The starting design is a 67-residue minibinder with three helices, and its target is a DUF2796 domain-containing protein from Undibacterium.

Target sequence: MNKLIPLTLLAALQAIAINSSAHEAHVHGSATVLLAQDGNRLTLEFDSPLDNLLGFEHAPRTDKQKQAAKALLDLMQKPDTLLKLNAEADCQLATVKVVAPVLQSTATAKDEHANLHAEYEYGCTKVAALKSLQLSLFDAFPSIHKVDAQMAGARGQAAATLTPKQRMLAW

Starting binder sequence: MTKLEKRIAKLARVAGKVIRTGTITEKEYRFLKETNAILQKHTRNKEVGRIYLELLIIISQIDRAMQ

Structure prediction before any mutation:
Amino acid sequence: MNKLIPLTLLAALQAIAINSSAHEAHVHGSATVLLAQDGNRLTLEFDSPLDNLLGFEHAPRTDKQKQAAKALLDLMQKPDTLLKLNAEADCQLATVKVVAPVLQSTATAKDEHANLHAEYEYGCTKVAALKSLQLSLFDAFPSIHKVDAQMAGARGQAAATLTPKQRMLAW
Amino acid sequence: MTKLEKRIAKLARVAGKVIRTGTITEKEYRFLKETNAILQKHTRNKEVGRIYLELLIIISQIDRAMQ
């Protein structure tokens, strides 16, 4: 089976040398959003330390903490209150995957950071009109002060640091 | 050379071979997925984020072709 491989992957990989000491991805007040477009499909990934979302980073101990963790997991199932793709692209949510091992009793010894990772897949009937992502998540999570956002798609890549005052990644 | 840098170097070699042959083996496909999962942990580095997103798109394209 012959598969077409974009030449941009080869060029990007050959041109990149990474010489950084890897710091922990765990940064309080900061989260990431990554958006990948492939044809009519979009994958949006959100990642944040739990402290930004709940105010604690351990398995829930009290009934109040258990209720907050459940409410968080329920909220993350409904991304339309947290983010918006421009309406012209006519994007429909197809799948949701929310992973927070510390909250779901699946944490291992290797989970040195208590993070939540959410993955949303959309189908867009007018994907050529897709041009922006606006984050309303700052209203839901006031402890998040910045979001590092990156997008890759048919028109190339875009990146921005988003804040409560600048909530839109446009491309 | 760090563990991440070694992984990225191997990714470039695998990508080059796949491009030259126009085909991908099961072992190469598994390597792409494993590498993408590793890169996901380092996307605060914007260049790693670029590689991660391109690789994610490639995996999506391969997944569709396999169905």

The binder's third helix supplies most of the interface. Its Tyr52, Leu53 and Ile57 lie across the target's strands, while its Ser60, Gln61 and Arg64 gather around target Asp38. From the second helix, binder Gln40 hydrogen-bonds to target Glu45 and His117, and the first helix meets the hydrophobic Ile5, Leu10 and Leu13 near the target's N-terminus.

All structures and binding effects here are computed, and only experiments could confirm them. Each mutant carries one mutation and is compared with the incumbent, the best design so far.

## Arg50 to serine

What happens when R50S puts a small polar residue in the third helix?

Prediction: R50S is expected to hurt binding badly. Binder Arg50 rests against target Gln157 and shares a backbone hydrogen bond with it, whereas the mutant cannot be placed reliably on the target. Serine may be too short to cover this spot.

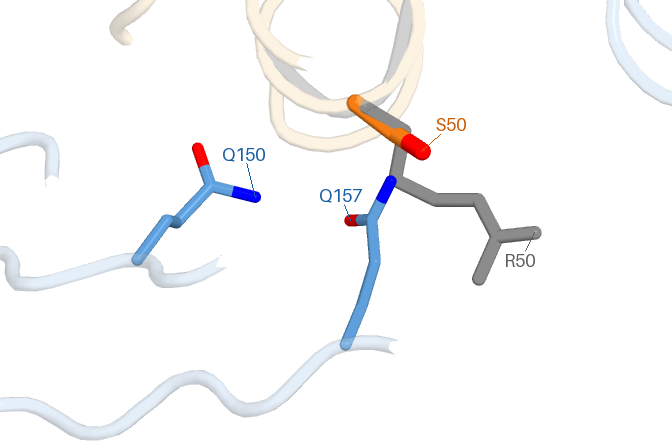
R50S overlaid on the earlier pose, with the old side chain in gray, the new one in orange, and target Gln150 and Gln157 in blue. Here and below, any dashes link polar atoms that lie close in one sampled model; some don't hold up in repeat predictions, and the text doesn't count them.

## Ile62 to methionine

How does I62M, late in the third helix, affect binding?

Prediction: I62M comes out far behind. Binder Ile62 has no consistent contact with the target, yet methionine leaves the design without a convincing bound arrangement. The contacts do not explain this, though a longer side chain may be hard to accommodate.

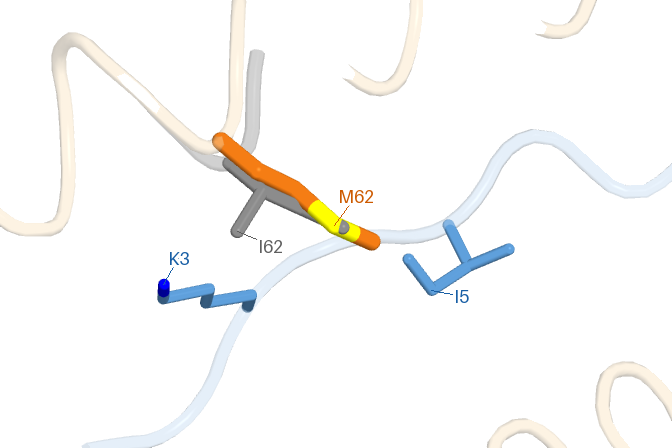
I62M superimposed on the earlier pose, near target Lys3 and Ile5.

## Gln61 to asparagine

Does it matter that Q61N shortens an amide side chain by one carbon?

Prediction: Q61N is predicted to diminish binding sharply. Binder Gln61 hydrogen-bonds to target Asp38, and with asparagine the binder's placement becomes uncertain. Since both residues offer the same chemical group, reach is a likely explanation.

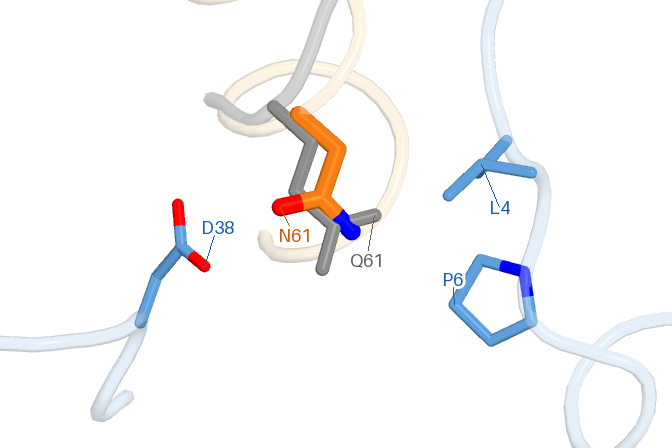
Q61N laid over the earlier pose, with target Leu4, Pro6 and Asp38.

## Glu47 to methionine

What does E47M do by removing a charge early in the third helix?

Prediction: With E47M, predicted affinity is lower. Binder Glu47 lies against target Ile16, which looks like a reasonable partner for methionine, but the mutant has no dependable docking geometry. An acidic residue may suit this position, as it often does near the start of a helix.

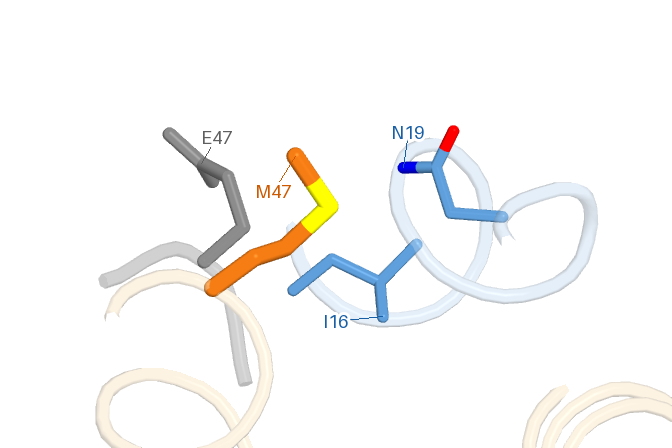
E47M beside target Ile16 and Asn19.

## Ile62 to valine

How does the binder respond when I62V trims away one carbon?

Prediction: I62V is predicted to boost binding, and this mutant becomes the incumbent. Where binder Ile62 has no regular partner, Val62 just grazes target Ile5; elsewhere, binder Ile19 loses contact with target Leu10. Those changes hardly account for the gain. Taken with the methionine result, it suggests that a compact, branched side chain fits best here.

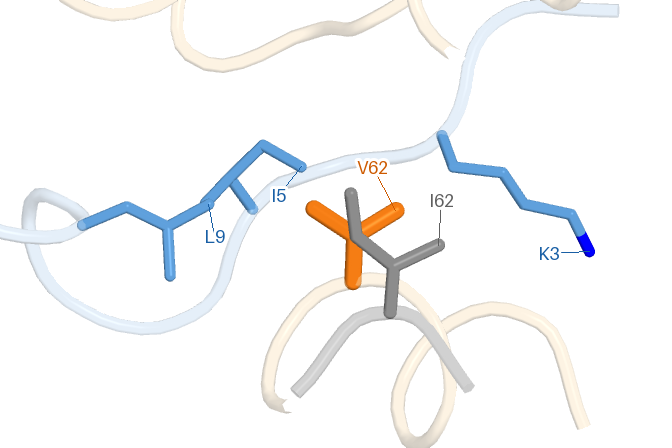
I62V with target Lys3, Ile5 and Leu9.

## Glu47 to aspartate

What if E47D keeps the negative charge on a shorter side chain?

Prediction: E47D comes out about level, so the incumbent stays. In the incumbent, binder Glu47 only brushes target Ile16, Ala17 and Asn19. Asp47 settles against that isoleucine and hydrogen-bonds to the asparagine, with no net benefit. Keeping the acid may matter more than these particular contacts.

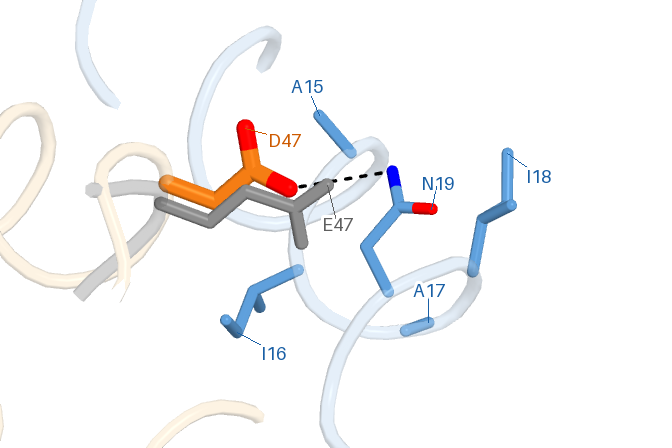
E47D alongside the target stretch from Ala15 to Asn19.

## Leu56 to lysine

What comes of L56K, which puts a positive charge in the middle of the third helix?

Prediction: L56K is expected to help, and it joins I62V in the incumbent. Binder Leu56 leans on target Thr43. Lys56 keeps that contact and adds salt bridges to target Glu45 and Glu119. Lysine probably suits the site because its hydrocarbon stem can stand in for leucine while its charged tip pairs with an acidic patch.

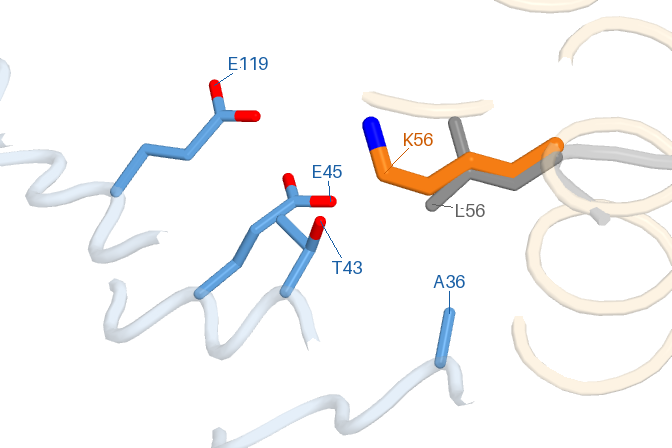
L56K among target Ala36, Thr43, Glu45 and Glu119.

## Ile51 to phenylalanine

Does the aromatic ring of I51F make a difference beside the target's helix?

Prediction: I51F leaves predicted affinity about the same and is not kept. Binder Ile51 skims target Ile16 in the incumbent, while Phe51 sits against both Ala15 and Ile16. Elsewhere, binder Arg44 gains contact with target Thr32, and binder Gln40 loses its packing against target His117. The gains and losses may cancel.

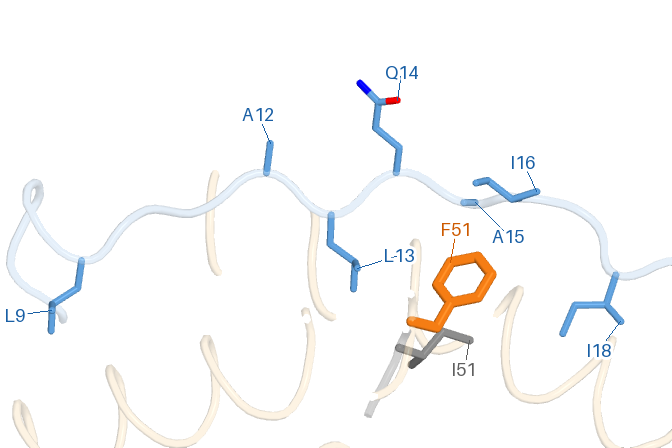
I51F with target residues including Leu13, Ala15 and Ile16.

## Leu53 to proline

How does L53P play out where the third helix crosses the target's strands?

Prediction: L53P falls far behind the incumbent. Binder Leu53 nestles among target Leu34, Ala36, Gln150, Met151 and Ala152, and no trustworthy complex emerges with proline. Proline lacks the backbone amide hydrogen that a helix uses, so it probably distorts the helix as well as removing the leucine's packing.

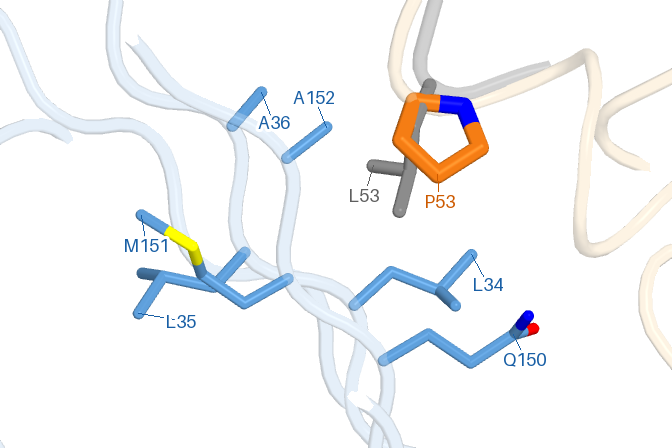
L53P placed on the earlier pose, facing target Leu34 to Ala36 and Gln150 to Ala152.

## Ser60 to tyrosine

What changes when S60Y puts a hydroxyl on a much larger side chain?

Prediction: S60Y is expected to make little difference, and serine stays. Binder Ser60 touches and hydrogen-bonds to target Asp38. Tyr60 lies against target Asp38 and Arg41 and hydrogen-bonds to target Thr43 instead. Binder Glu54 also gains packing with target Gln157, while binder Arg44 loses a hydrogen bond to target Ser30. There seems to be room for a ring but no reward for it.

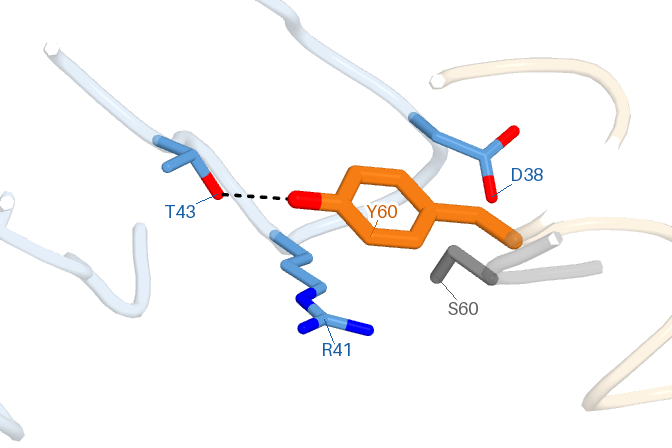
S60Y near target Asp38, Arg41 and Thr43.

## Leu53 to tyrosine

What is the effect of L53Y, which brings more bulk to the center of the interface?

Prediction: Predicted affinity is much lower with L53Y. Binder Leu53 fits between the target strands bearing Leu34 and Ala152, but the tyrosine mutant finds no well-defined seat. A rigid ring with a polar tip may be too large for this site.

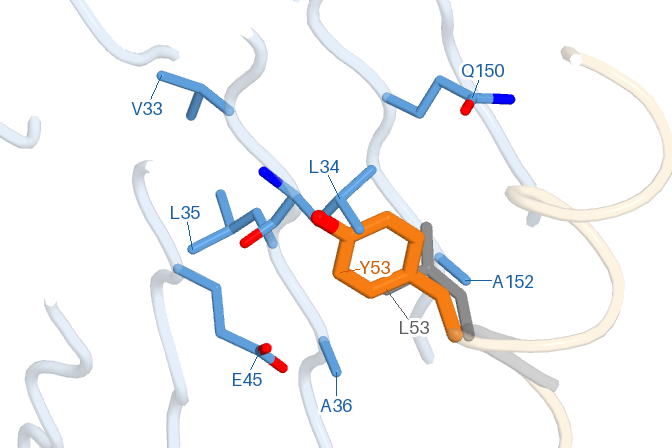
L53Y overlaid on the earlier pose, with target residues including Leu34, Ala36, Gln150 and Ala152.

## Ser60 to alanine

What happens when S60A removes the hydroxyl altogether?

Prediction: S60A roughly ties with the incumbent and is not carried forward. Binder Ala60 gives up serine's hydrogen bond to target Asp38 and retains only a glancing contact. That bond appears dispensable, perhaps because binder Gln61 and Arg64 also engage the aspartate.

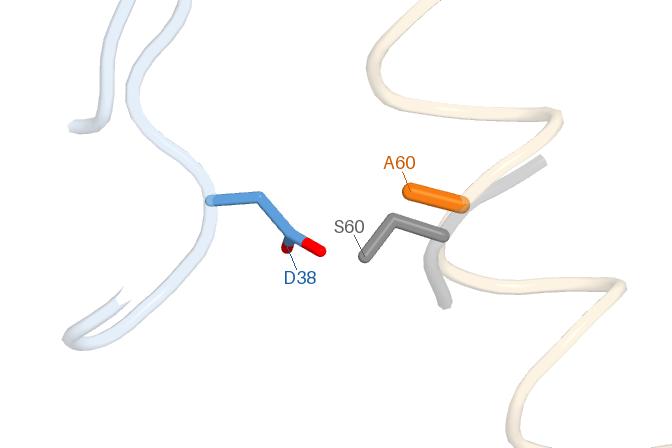
S60A next to target Asp38.

## Gly49 to glutamine

How does G49Q fare, adding a side chain where the third helix has none?

Prediction: G49Q is predicted to diminish binding severely. Binder Gly49 makes only slight contact with target Gln150, and the mutant's position on the target is unresolved. Glycine may be valuable here because it lets the helix approach the strands closely.

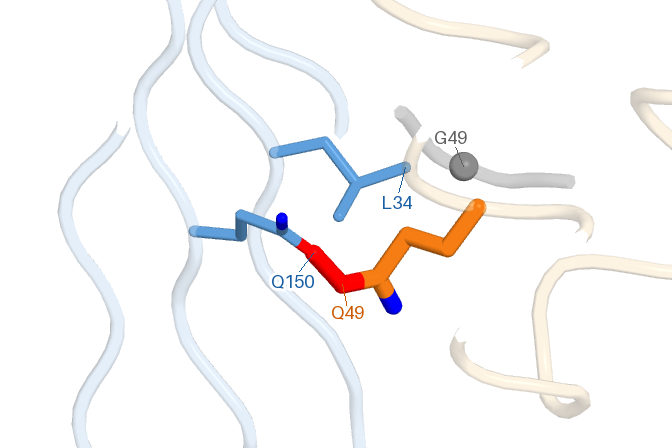
G49Q with target Leu34 and Gln150.

## Arg64 to histidine

Does R64H, near the binder's C-terminus, shift the balance?

Prediction: Expected binding is essentially unchanged by R64H, so arginine remains. Binder Arg64 forms a salt bridge with target Asp38, whereas His64 merely brushes target Arg41. The bridge is apparently not essential, at least when another polar residue takes the position.

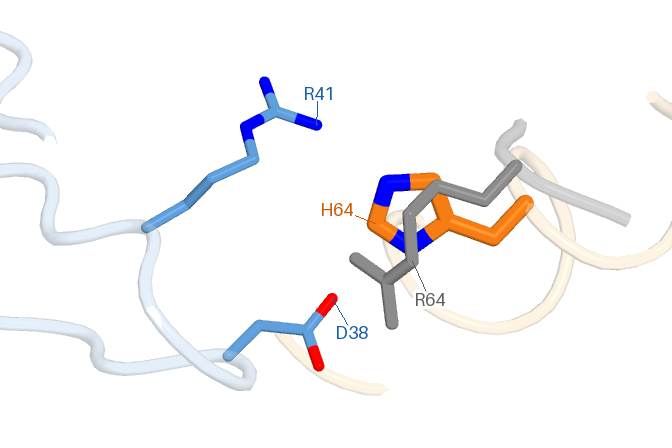
R64H beside target Asp38 and Arg41.

## Arg64 to methionine

And what if R64M makes the same position nonpolar?

Prediction: R64M is expected to hurt. Binder Met64 loses the salt bridge to target Asp38 and finds no lasting partner. Elsewhere, binder Thr23 meets target Leu4 and binder Ser60 hydrogen-bonds to target Arg41, while binder Arg44 loses its bond to target Ser30. Histidine also gives up the salt bridge, so the cost may lie in losing polarity beside charged target residues.

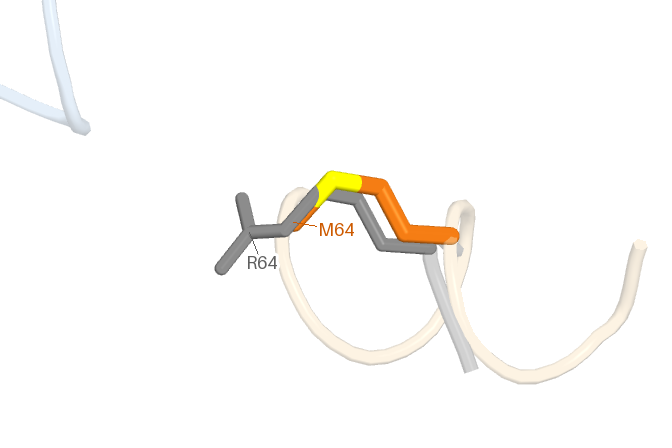
R64M with the old binder laid onto the new pose and no target residue close enough to draw.

## Arg50 to methionine

What does R50M do by dropping the charge while keeping a long side chain?

Prediction: R50M comes out far ahead and joins I62V and L56K in the incumbent. Binder Arg50 rests on target Gln157, while Met50 lies against both Gln150 and Gln157. Other contacts appear too: binder Leu11 meets target Leu13, binder Leu53 reaches target Leu35, and binder Arg44 trades its hydrogen bond with target Ser30 for a salt bridge with target Glu24. Given the serine result, this site seems to favor a side chain long enough to cover the glutamines, and methionine may do so without the cost of partly burying a charge.

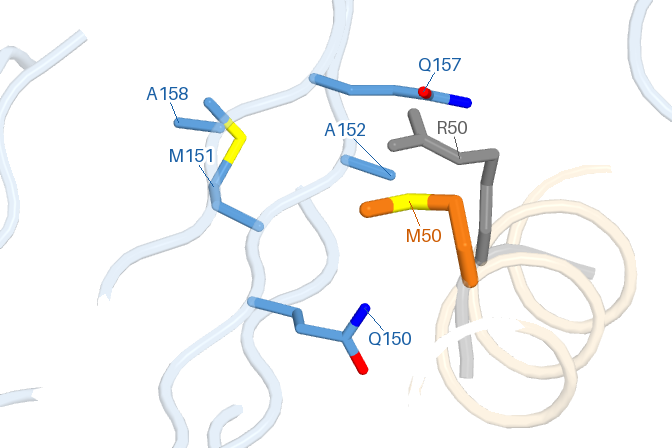
R50M with target Gln150, Met151, Ala152, Gln157 and Ala158.

## Gly49 to glutamine, beside Met50

Does G49Q behave differently with methionine next door?

Prediction: G49Q again gives much lower predicted affinity. Binder Gly49 grazes target Gln150, whereas Gln49 presses against target Leu34. Binder Lys46 loses its backbone hydrogen bond with target Gln150, and binder Leu11 and Leu53 lose target Leu13 and Leu35, respectively. This pattern suggests that the added side chain acts as a wedge, making one contact at the expense of the surrounding fit.

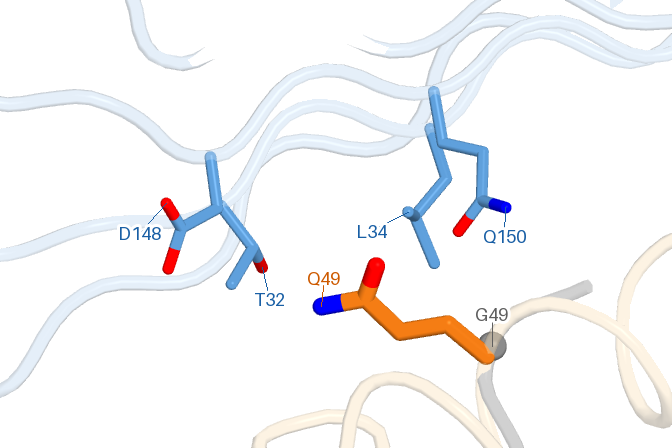
G49Q among target Thr32, Leu34, Asp148 and Gln150.

## Glu47 to aspartate, with Met50

How does E47D fare in a binder that carries R50M?

Prediction: E47D is once more about even with the incumbent and is not adopted. Binder Glu47 lightly touches target Ala17, Asp47 has no persistent contact, and binder Leu11 slips off target Leu13. The two acids look interchangeable in both backgrounds.

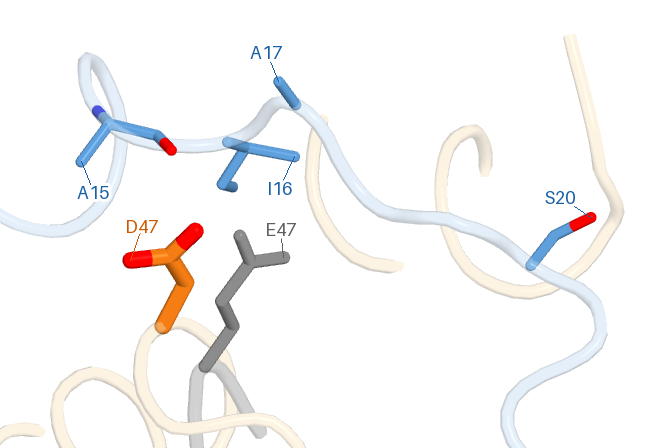
E47D near target Ala15, Ile16, Ala17 and Ser20.

## Glu26 to isoleucine

What follows when E26I puts a hydrophobic residue at the start of the second helix?

Prediction: E26I is expected to neither help nor hurt appreciably, and the incumbent stands. Binder Glu26 shares a backbone-to-backbone hydrogen bond with target Met1. Ile26 makes no stable contact, while binder Glu5 picks up target Ser20. A bond to the very end of the target chain may contribute little.

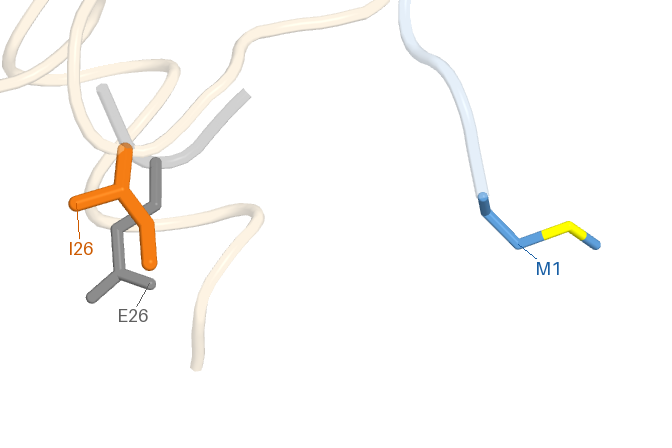
E26I with target Met1.

## The resulting design and its interface

The best design overall combines R50M+L56K+I62V. Its predicted affinity is far higher than that of the start, and its interface is modelled with confidence.

Final binder sequence: MTKLEKRIAKLARVAGKVIRTGTITEKEYRFLKETNAILQKHTRNKEVGMIYLELKIIISQVDRAMQ

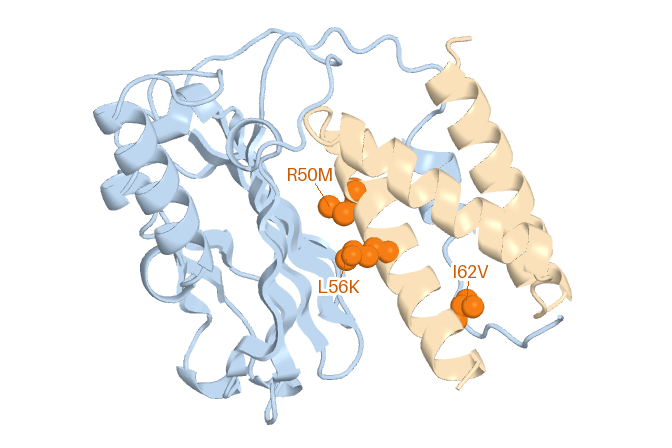
The whole final complex, with the target in pale blue, the binder in pale orange, and the side chains of R50M+L56K+I62V as orange spheres.

The predictions favor a helix seated closely on the target's strands. At its center, the binder does best with glycine at 49, methionine at 50 against target Gln150 and Gln157, and leucine at 53 among target Leu34, Ala36 and Ala152. Farther along, they favor lysine at 56 for target Glu45 and Glu119, glutamine at 61 for target Asp38, and a compact valine at 62.

In the model, binder Tyr52 and Ile57 extend this surface, the first helix covers hydrophobic residues near the target's N-terminus, and binder Gly22 and Ile24 pair with the backbone of target Ile5 and Lys3. No mutant tests those positions. The binder has more freedom elsewhere: position 26 accepts isoleucine, 47 either acid, 51 phenylalanine, 60 alanine or tyrosine, and 64 histidine.

The predictions argue against methionine at binder positions 47, 62 or 64, against shortening 50 to serine or 61 to asparagine, and against disturbing the close fit on the strands with glutamine at 49 or with proline or tyrosine at 53.